# Reshaping a minibinder for a DinB family protein

The target is a DinB family protein from Alphaproteobacteria.

Target sequence: MEADYFGQLARYNRWANARLYGAVAALPDEAYRRPIGLYFGSLHGTLNHLLGVDRLWLKRLTGEGEHPDRLDAIVHDNLHDLAQARVVEDERIIAVVSGYDASTLSRRHTYHTTSGQPQEQVLADILLHFFNHQTHHRSQAHTGLSIVTGAEPPSLDLLAFQRGAPAPDLSNLPD

Starting binder: MKLEDLTPEQAEELRYLIQQAIEKARAKQGFLNYAQQREILEEVIREFFGIDSLTEKEISIAIWIFFEDNHGF

Backbone model:
């Protein structure tokens, strides 16, 4: 049961990102970059932060991959490139999470912090934080869309995903 | 001085200096975004260790420690 929930959250993450990026792609580049009072400044800064921290956690979980050296790093300045990286990362997240069964999820996972300190945490708790962090900052970006457009952005509700609401295909996102 | 050489007392002092600097900046301008806070942390850290004692990477690590402790990254 619990492994099915994390698999659902991984697929939800892909769906929610597709909806968010689809809406962001419709903006003028200036609106995408506009500092609008978000914690990471802009939609541009917030979407880059999300990818960077996902890569950090996947490195901690798998021992493989790269992540930036700063929480505010711009991983891809261009939205198209960032969206393609997001697609790859979302599929990687699904693949990694699908490899966990209930016994693995209940085990303690060890990793090192950025300072090199060893940390140990139940794997399920790491995944709870991982997906919760995504929802937290995706909500900031969702609010940012409302601010820059003056309109209601596409819903990112988990219930909408569970009821089969569609999401765009980011692989054909225009520049 | 190296970041790994901090005693618990020195680490506590640095946390306090960072907190004081952030609170002072918030009192003046209110909301601080990440970039604004990072700039303050860099200044406090450089002063604490000595202006040229840490590399840019070491400064980034120190910032992550203090943000990680307070923000769950």
């Amino acid at each position: 049961m619990e492994a099915d929930y994390f698999g659902q959250l991984a697929r939800y993450n892909r769906w929610a990102n597709a909806r968010l990026y689809g809406a962001v792609a419709a903006l003028p580049d200036e609106a995408y970059r506009r500092p609008i009072g978000l914690y990471f400044g802009s939609l541009h800064g917030t979407l880059n932060h999300l990818l960077g921290v996902d890569r950090l956690w996947l490195k901690r979980l798998t021992g493989e991959g790269e992540h930036p050296d700063r929480l505010d790093a711009i991983v891809h300045d261009n939205l198209h490139d960032l969206a393609q990286a997001r697609v790859v990362e979302d599929e990687r997240i699904i693949a990694v999470v699908s490899g966990y069964d209930a016994s693995t999820l209940s085990r303690r996972h060890t990793y090192h912090t950025t300072s090199g300190q060893p940390q140990e945490q139940v794997l399920a708790d790491i995944l709870l934080h991982f997906f919760n962090h995504q929802t937290h900052h995706r909500s900031q970006a969702h609010t940012g869309l409302s601010i820059v457009t003056g309109a209601e952005p596409p819903s990112l509700d988990l219930l909408a995903f569970q009821r089969g609401a569609p999401a765009p295909d980011l692989s054909n996102l225009p520049d | 001085m190296k970041l790994e050489d901090l005693t618990p007392e020195q680490a506590e002092e640095l946390r306090y200096l960072i907190q004081q600097a952030i609170e002072k900046a918030r009192a003046k301008q209110g909301f601080l975004n990440y970039a604004q806070q990072r700039e303050i942390l860099e200044e406090v850290i450089r002063e604490f260790f000595g202006i040229d004692s840490l590399t840019e990477k070491e400064i980034s690590i120190a910032i992550w420690i203090f943000f990680e402790d307070n923000h769950g990254f």

Every structure and binding outcome here is computed by a model, not measured.

## Helix 3 and the target's loops

Step 1. The binder's Ile61, in helix 3, rests against target Ser115. Does I61V bind more strongly or more weakly than its parent, the starting design?

Prediction: Neither, they are about on par. The shorter valine loses that contact, and binder Glu68 loses its salt bridge to target Arg60. The contacts don't explain why this costs so little. The parent stays.

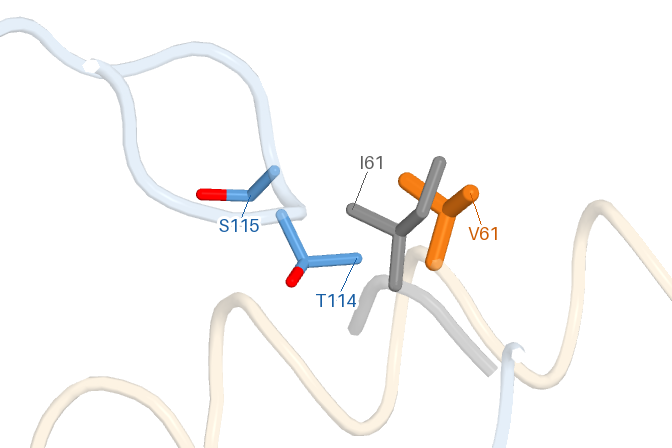
I61V beside target Thr114 and Ser115, with the old side chain gray, the new one orange and target residues blue. Here and below, any dashes link polar atoms that lie close in one sampled model; the text counts only contacts that most of the models share.

Step 2. Binder Tyr34 lies against target Tyr39, Phe40, Leu71 and Asp72. Trp64 covers target Leu56, Asp69 through Leu71 and Thr114, while Glu68 pairs with target Arg60. What does Y34I+W64I+E68Q do to affinity?

Prediction: Affinity falls, and the binder cannot be placed reliably. Removing two aromatic rings and a charge probably strips away too much support.

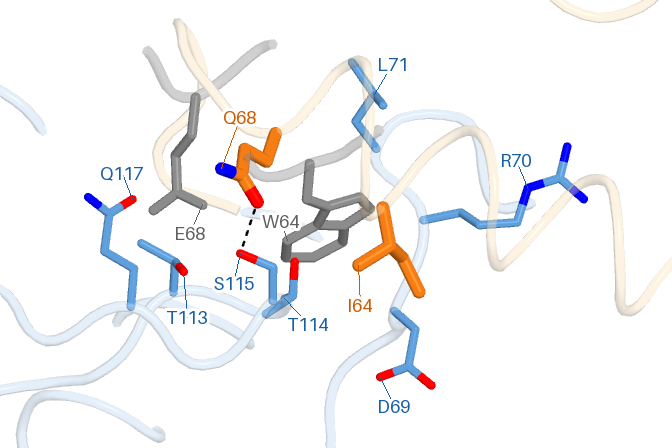
W64I+E68Q near target Asp69 through Leu71 and Thr113 through Ser115.

Step 3. Binder Ile61 still touches only target Ser115. Would I61F mature affinity?

Prediction: Yes, and this variant becomes the parent. Phe61 reaches target Thr114 as well as Ser115, and binder Glu68 also settles against Thr114. The broad ring likely covers this loop better than isoleucine or valine can.

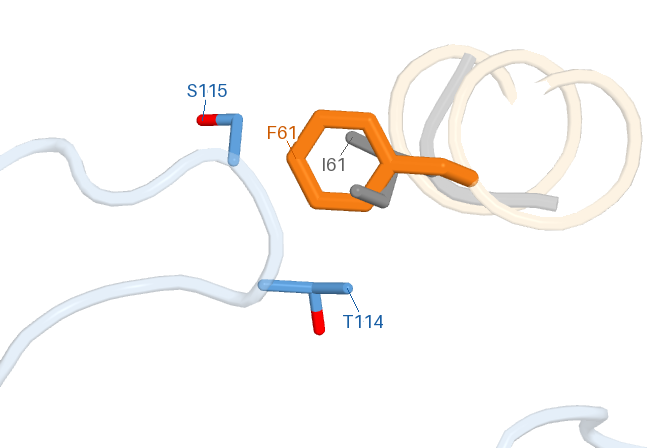
I61F with target Thr114 and Ser115.

## The binder's tail and the Tyr39 loop of the target

Step 4. Binder Phe31 touches target Tyr39, Phe61 covers target Thr114 and Ser115, and the terminal Phe73 meets target His49 and Leu71. Is F31L+F61N+F73S beneficial, detrimental or neutral?

Prediction: Detrimental. Leu31 and Asn61 make no lasting contact, and binder Glu68 loses its salt bridge. Ser73 hydrogen-bonds through its backbone to target Trp57 and His129, but the new polar contacts apparently cannot replace the aromatic packing.

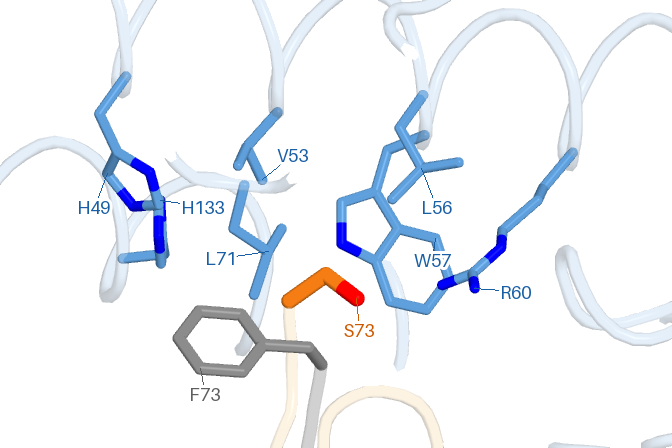
F73S among target His49, Val53, Leu56, Trp57 and Leu71.

Step 5. Binder Asn33 leans on target Tyr39, Glu68 engages target Arg60, Thr113 and Thr114, and Phe73 meets target His49 and Leu71. Is N33S+E68Q+F73Y a stronger or weaker binder than the parent?

Prediction: Weaker. Tyr73 finds target Val53, Leu56 and Trp57, but Ser33 only grazes the target and Gln68 disengages. Losing the acid's salt bridge and hydrogen bonds is a plausible cause, though untested alone.

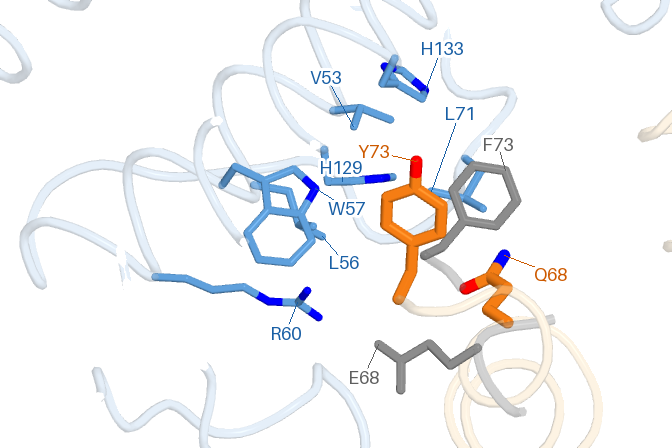
F73Y+E68Q with target Val53, Leu56, Trp57 and Arg60.

## Around the target's Asp69 loop

Step 6. Binder Phe31 sits on target Tyr39, Ser60 brushes target Arg70, and Trp64 spans target Leu56, Pro68 through Leu71 and Thr114. How does affinity respond to F31Y+S60N+W64M?

Prediction: Affinity rises, and all three changes carry forward. Asn60 hydrogen-bonds to target Asp69 and lies against Arg70. Met64 keeps target Asp69 through Leu71, while Tyr31 only skims the surface. The new hydrogen bond may drive the gain, with flexible methionine fitting alongside it.

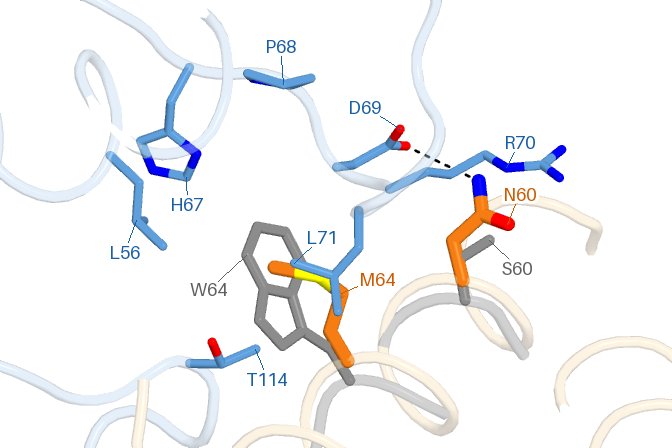
W64M+S60N with target Leu56, Asp69, Arg70 and Leu71.

Step 7. Binder Met64 lies along target Asp69 through Leu71, binder His71 has no stable partner, and Phe73 contacts target Leu56, Arg60 and Leu71. Does M64F+H71R+F73V count as affinity maturation?

Prediction: No, it erodes affinity. Phe64 adds target Thr114, Arg71 hydrogen-bonds to target Tyr39, and Val73 touches target Val53 and Leu71. However, binder Phe61 and Ile65 both lose Thr114, so the new ring may displace its neighbors. The smaller tail residue could also contribute.

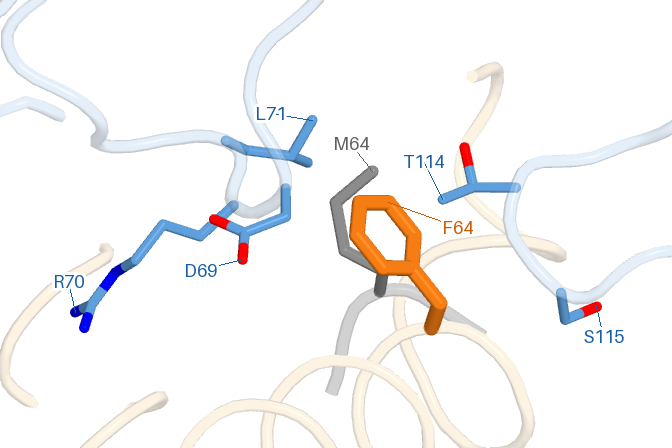
M64F with target Asp69, Arg70, Leu71 and Thr114.

## Charged positions on helix 3

Step 8. Binder Phe61 and Ile65 cover target Thr114 and Ser115, while Glu68 links target Arg60 and Thr114. Which label suits F61L+I65T+E68R: beneficial, detrimental or neutral?

Prediction: Detrimental. Leu61 keeps its partners, but Thr65 retains only Ser115 and Arg68 finds nothing to hold. A positive side chain is probably unwelcome beside target Arg60.

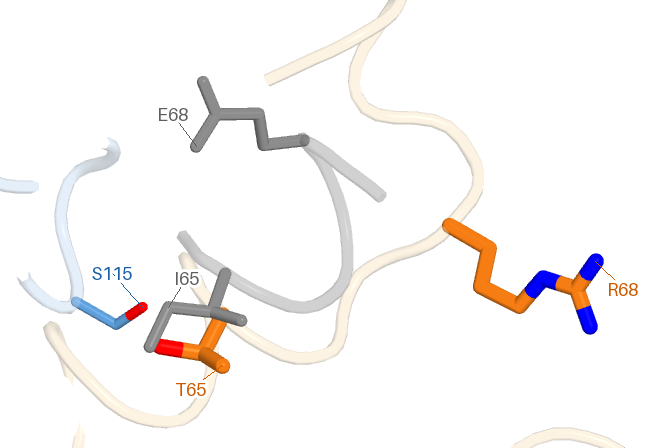
E68R+I65T near target Ser115, with the old binder overlaid on the new pose.

Step 9. Binder Tyr34 shares a backbone hydrogen bond with target Tyr39 and nestles against Phe40, Leu71 and Asp72. Binder Lys57 grazes target Asp69, to which Asn60 hydrogen-bonds. Does Y34V+K57E+N60K strengthen or weaken binding?

Prediction: Binding is far weaker, and no dependable bound arrangement emerges. Valine likely cannot fill the tyrosine's space, while Glu57 and Lys60 may meet like charges in target Asp69 and Arg70, respectively.

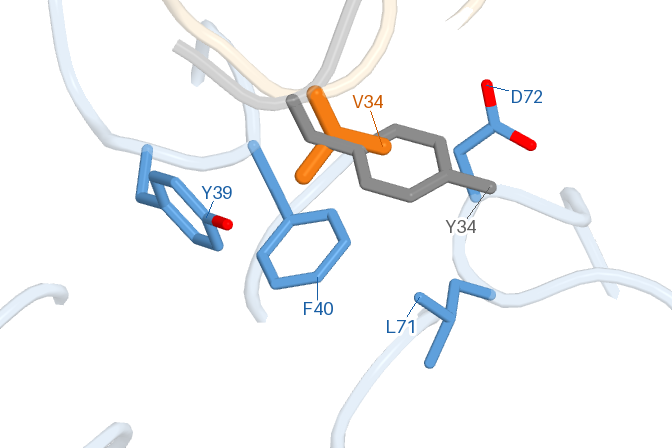
Y34V with target Tyr39, Phe40, Leu71 and Asp72.

Step 10. Binder Arg15, in helix 1, makes no regular contact. Phe67 touches target Leu71, and Glu68 engages target Arg60, Thr113 and Thr114. Where does R15A+F67Y+E68D take affinity?

Prediction: Affinity rises, making this the new parent. Ala15 stays uninvolved, Tyr67 keeps Leu71, and Asp68 preserves the Arg60 salt bridge and Thr114 hydrogen bonds. Binder Phe73 switches its backbone hydrogen bond from target Arg60 to His129. The shorter acid may hold its partners with less flexibility, but such similar contacts leave the gain largely unexplained.

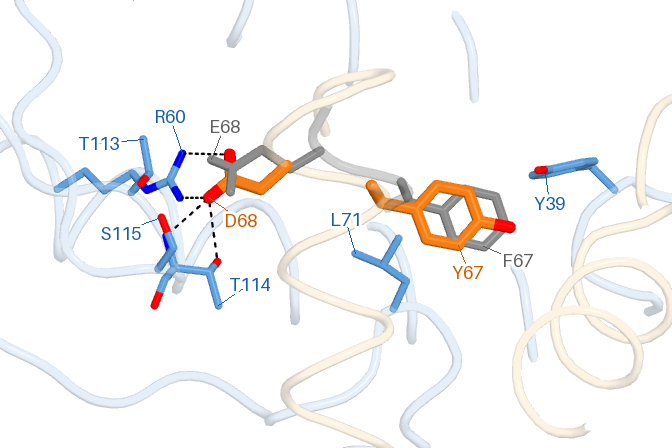
E68D+F67Y with target Arg60, Leu71 and Thr114.

Step 11. Binder Tyr31 skims target Gly37 through Tyr39, Glu56 has no settled partner, and Asn60 hydrogen-bonds to target Asp69. Would Y31M+E56D+N60H mature affinity?

Prediction: No, it erodes affinity sharply. His60 touches target Arg70 but loses Asp69, and neither Met31 nor Asp56 engages. As in step 6, this suggests that the asparagine's hydrogen bond matters.

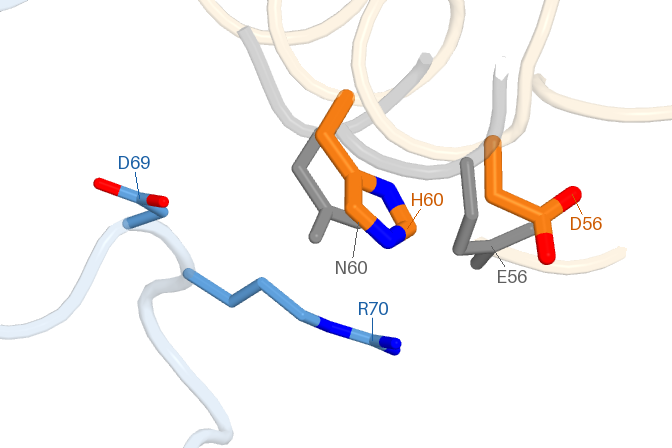
N60H+E56D with target Asp69 and Arg70.

## The tail against the target's helices

Step 12. Binder Ser53, in a loop, lacks a consistent contact, and Ile65 touches target Thr114 and Ser115. Phe73 lies against target Val53, Leu56, Arg60 and Leu71. Is S53A+I65V+F73L helpful, harmful or neutral?

Prediction: About neutral, so the parent stays. Ala53 remains uninvolved and Val65 keeps the same partners. Leu73 holds target Leu56 and Leu71, with backbone hydrogen bonds to Trp57 and His129. These hydrophobic replacements seem to preserve enough of the fit.

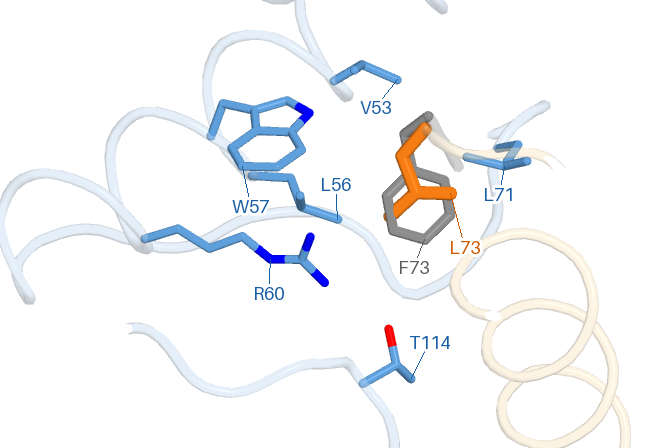
F73L among target Val53, Leu56, Trp57 and Leu71.

Step 13. Binder Tyr31 brushes the target's Tyr39 loop and Met64 follows its Asp69 loop. Phe73 covers the patch around target Leu56, its backbone bonded to His129. Is Y31R+M64F+F73V stronger or weaker than the parent?

Prediction: Much weaker. Arg31 is disengaged, and Val73 keeps only target Leu56 and Leu71. Phe64 again gains target Thr114 as binder Ile65 loses it, and binder Asp69 takes over the Arg60 salt bridge from Asp68. The echo of step 7 suggests that Phe64, Val73 or both unsettle helix 3's fit.

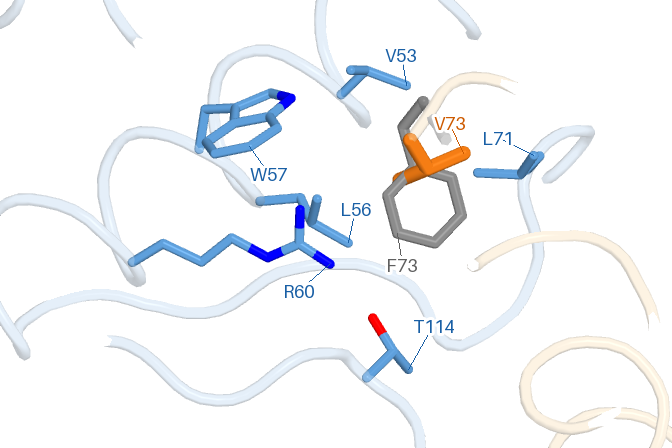
F73V with target Val53, Leu56, Arg60 and Leu71.

Step 14. Binder Arg38, in helix 2, presses against target Arg70 despite their like charges. Asp68 links target Arg60 and Thr114, and Phe73 covers the target's Leu56 patch. What happens to affinity with R38G+D68N+F73M?

Prediction: Affinity falls steeply, with no trustworthy pose to inspect. Glycine may loosen the helix and asparagine cannot form a salt bridge, perhaps outweighing any relief from repulsion.

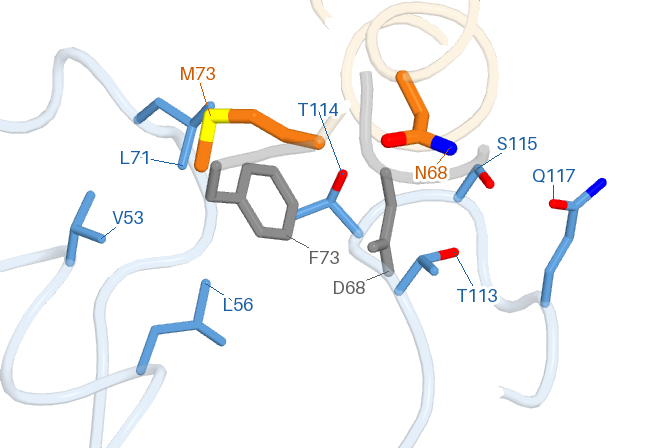
F73M+D68N near target Val53, Leu56, Leu71 and Thr114.

Step 15. Binder Phe61 touches target Thr114, Tyr67 touches target Leu71, and Phe73 occupies the target's Leu56 patch. Is F61L+Y67H+F73L affinity-maturing?

Prediction: No, affinity declines. Leu61 keeps Thr114 and Leu73 meets target Leu56, Trp57 and Leu71, but His67 loses contact and binder Met64 leaves target Asp69 and Arg70. Since Leu73 is tolerated in step 12, positions 61 and 67 are the likelier causes.

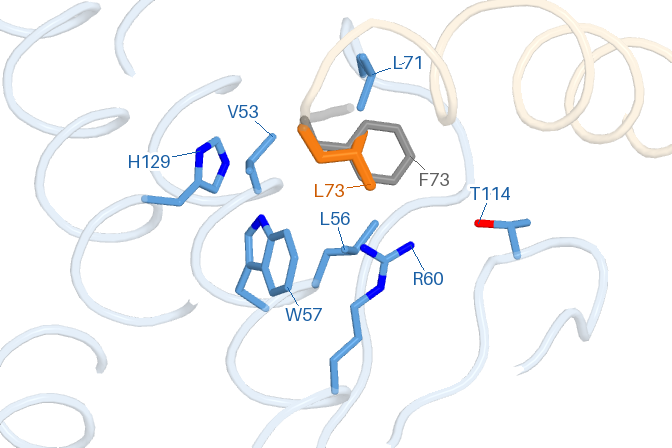
F73L with target Leu56, Trp57, Leu71 and His129.

## Helix 1

Step 16. Binder Ala11 has no persistent contact with the target. Is A11R beneficial, detrimental or neutral?

Prediction: Roughly neutral, and the parent stays. Arg11 finds no partner either, probably because it sits too far from the target.

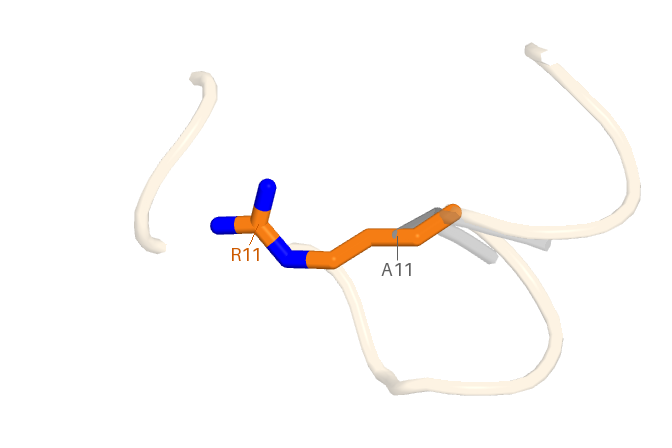
A11R, with no target residue near enough to draw.

## What this target wants

The best design comes from step 10 and is predicted to bind far better than the start, with a confidently modelled interface. It carries R15A+F31Y+S60N+I61F+W64M+F67Y+E68D.

Final binder: MKLEDLTPEQAEELAYLIQQAIEKARAKQGYLNYAQQREILEEVIREFFGIDSLTEKEINFAIMIFYDDNHGF

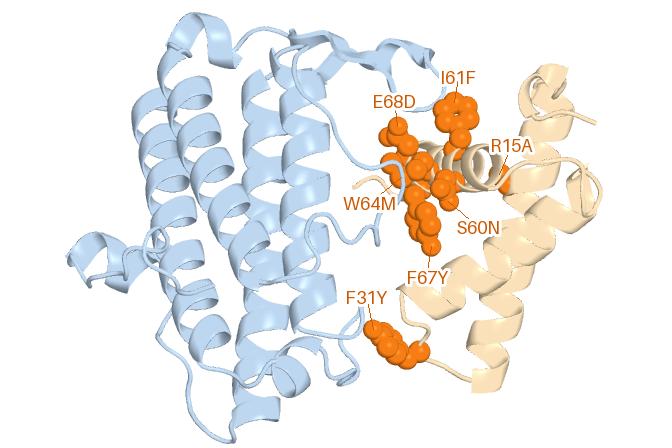
The final complex, with the target pale blue, the binder pale orange and side chains that differ from the start as orange spheres.

The predictions favor a helix 3 that mixes packing with well-placed polar groups. Phenylalanine at binder position 61, against target Thr114, is the only gain traced to a single change. The grouped changes point to asparagine at 60 for target Asp69, flexible methionine at 64 along that same loop, isoleucine or valine at 65, and phenylalanine or tyrosine at 67 over target Leu71. They also favor an acid at 68 to link target Arg60 and Thr114.

Elsewhere, the favored designs keep binder Asn33, Tyr34 and Gln37 around target Tyr39, and Arg38 against target Arg70. They end in phenylalanine or leucine at 73, covering target Leu56 and Leu71.

The predictions discourage shrinking binder Tyr34, neutralizing or reversing the charge at 68, putting lysine or histidine at 60, and combining Phe64 with Val73. Each of these appears only alongside other changes, so its individual cost remains an inference.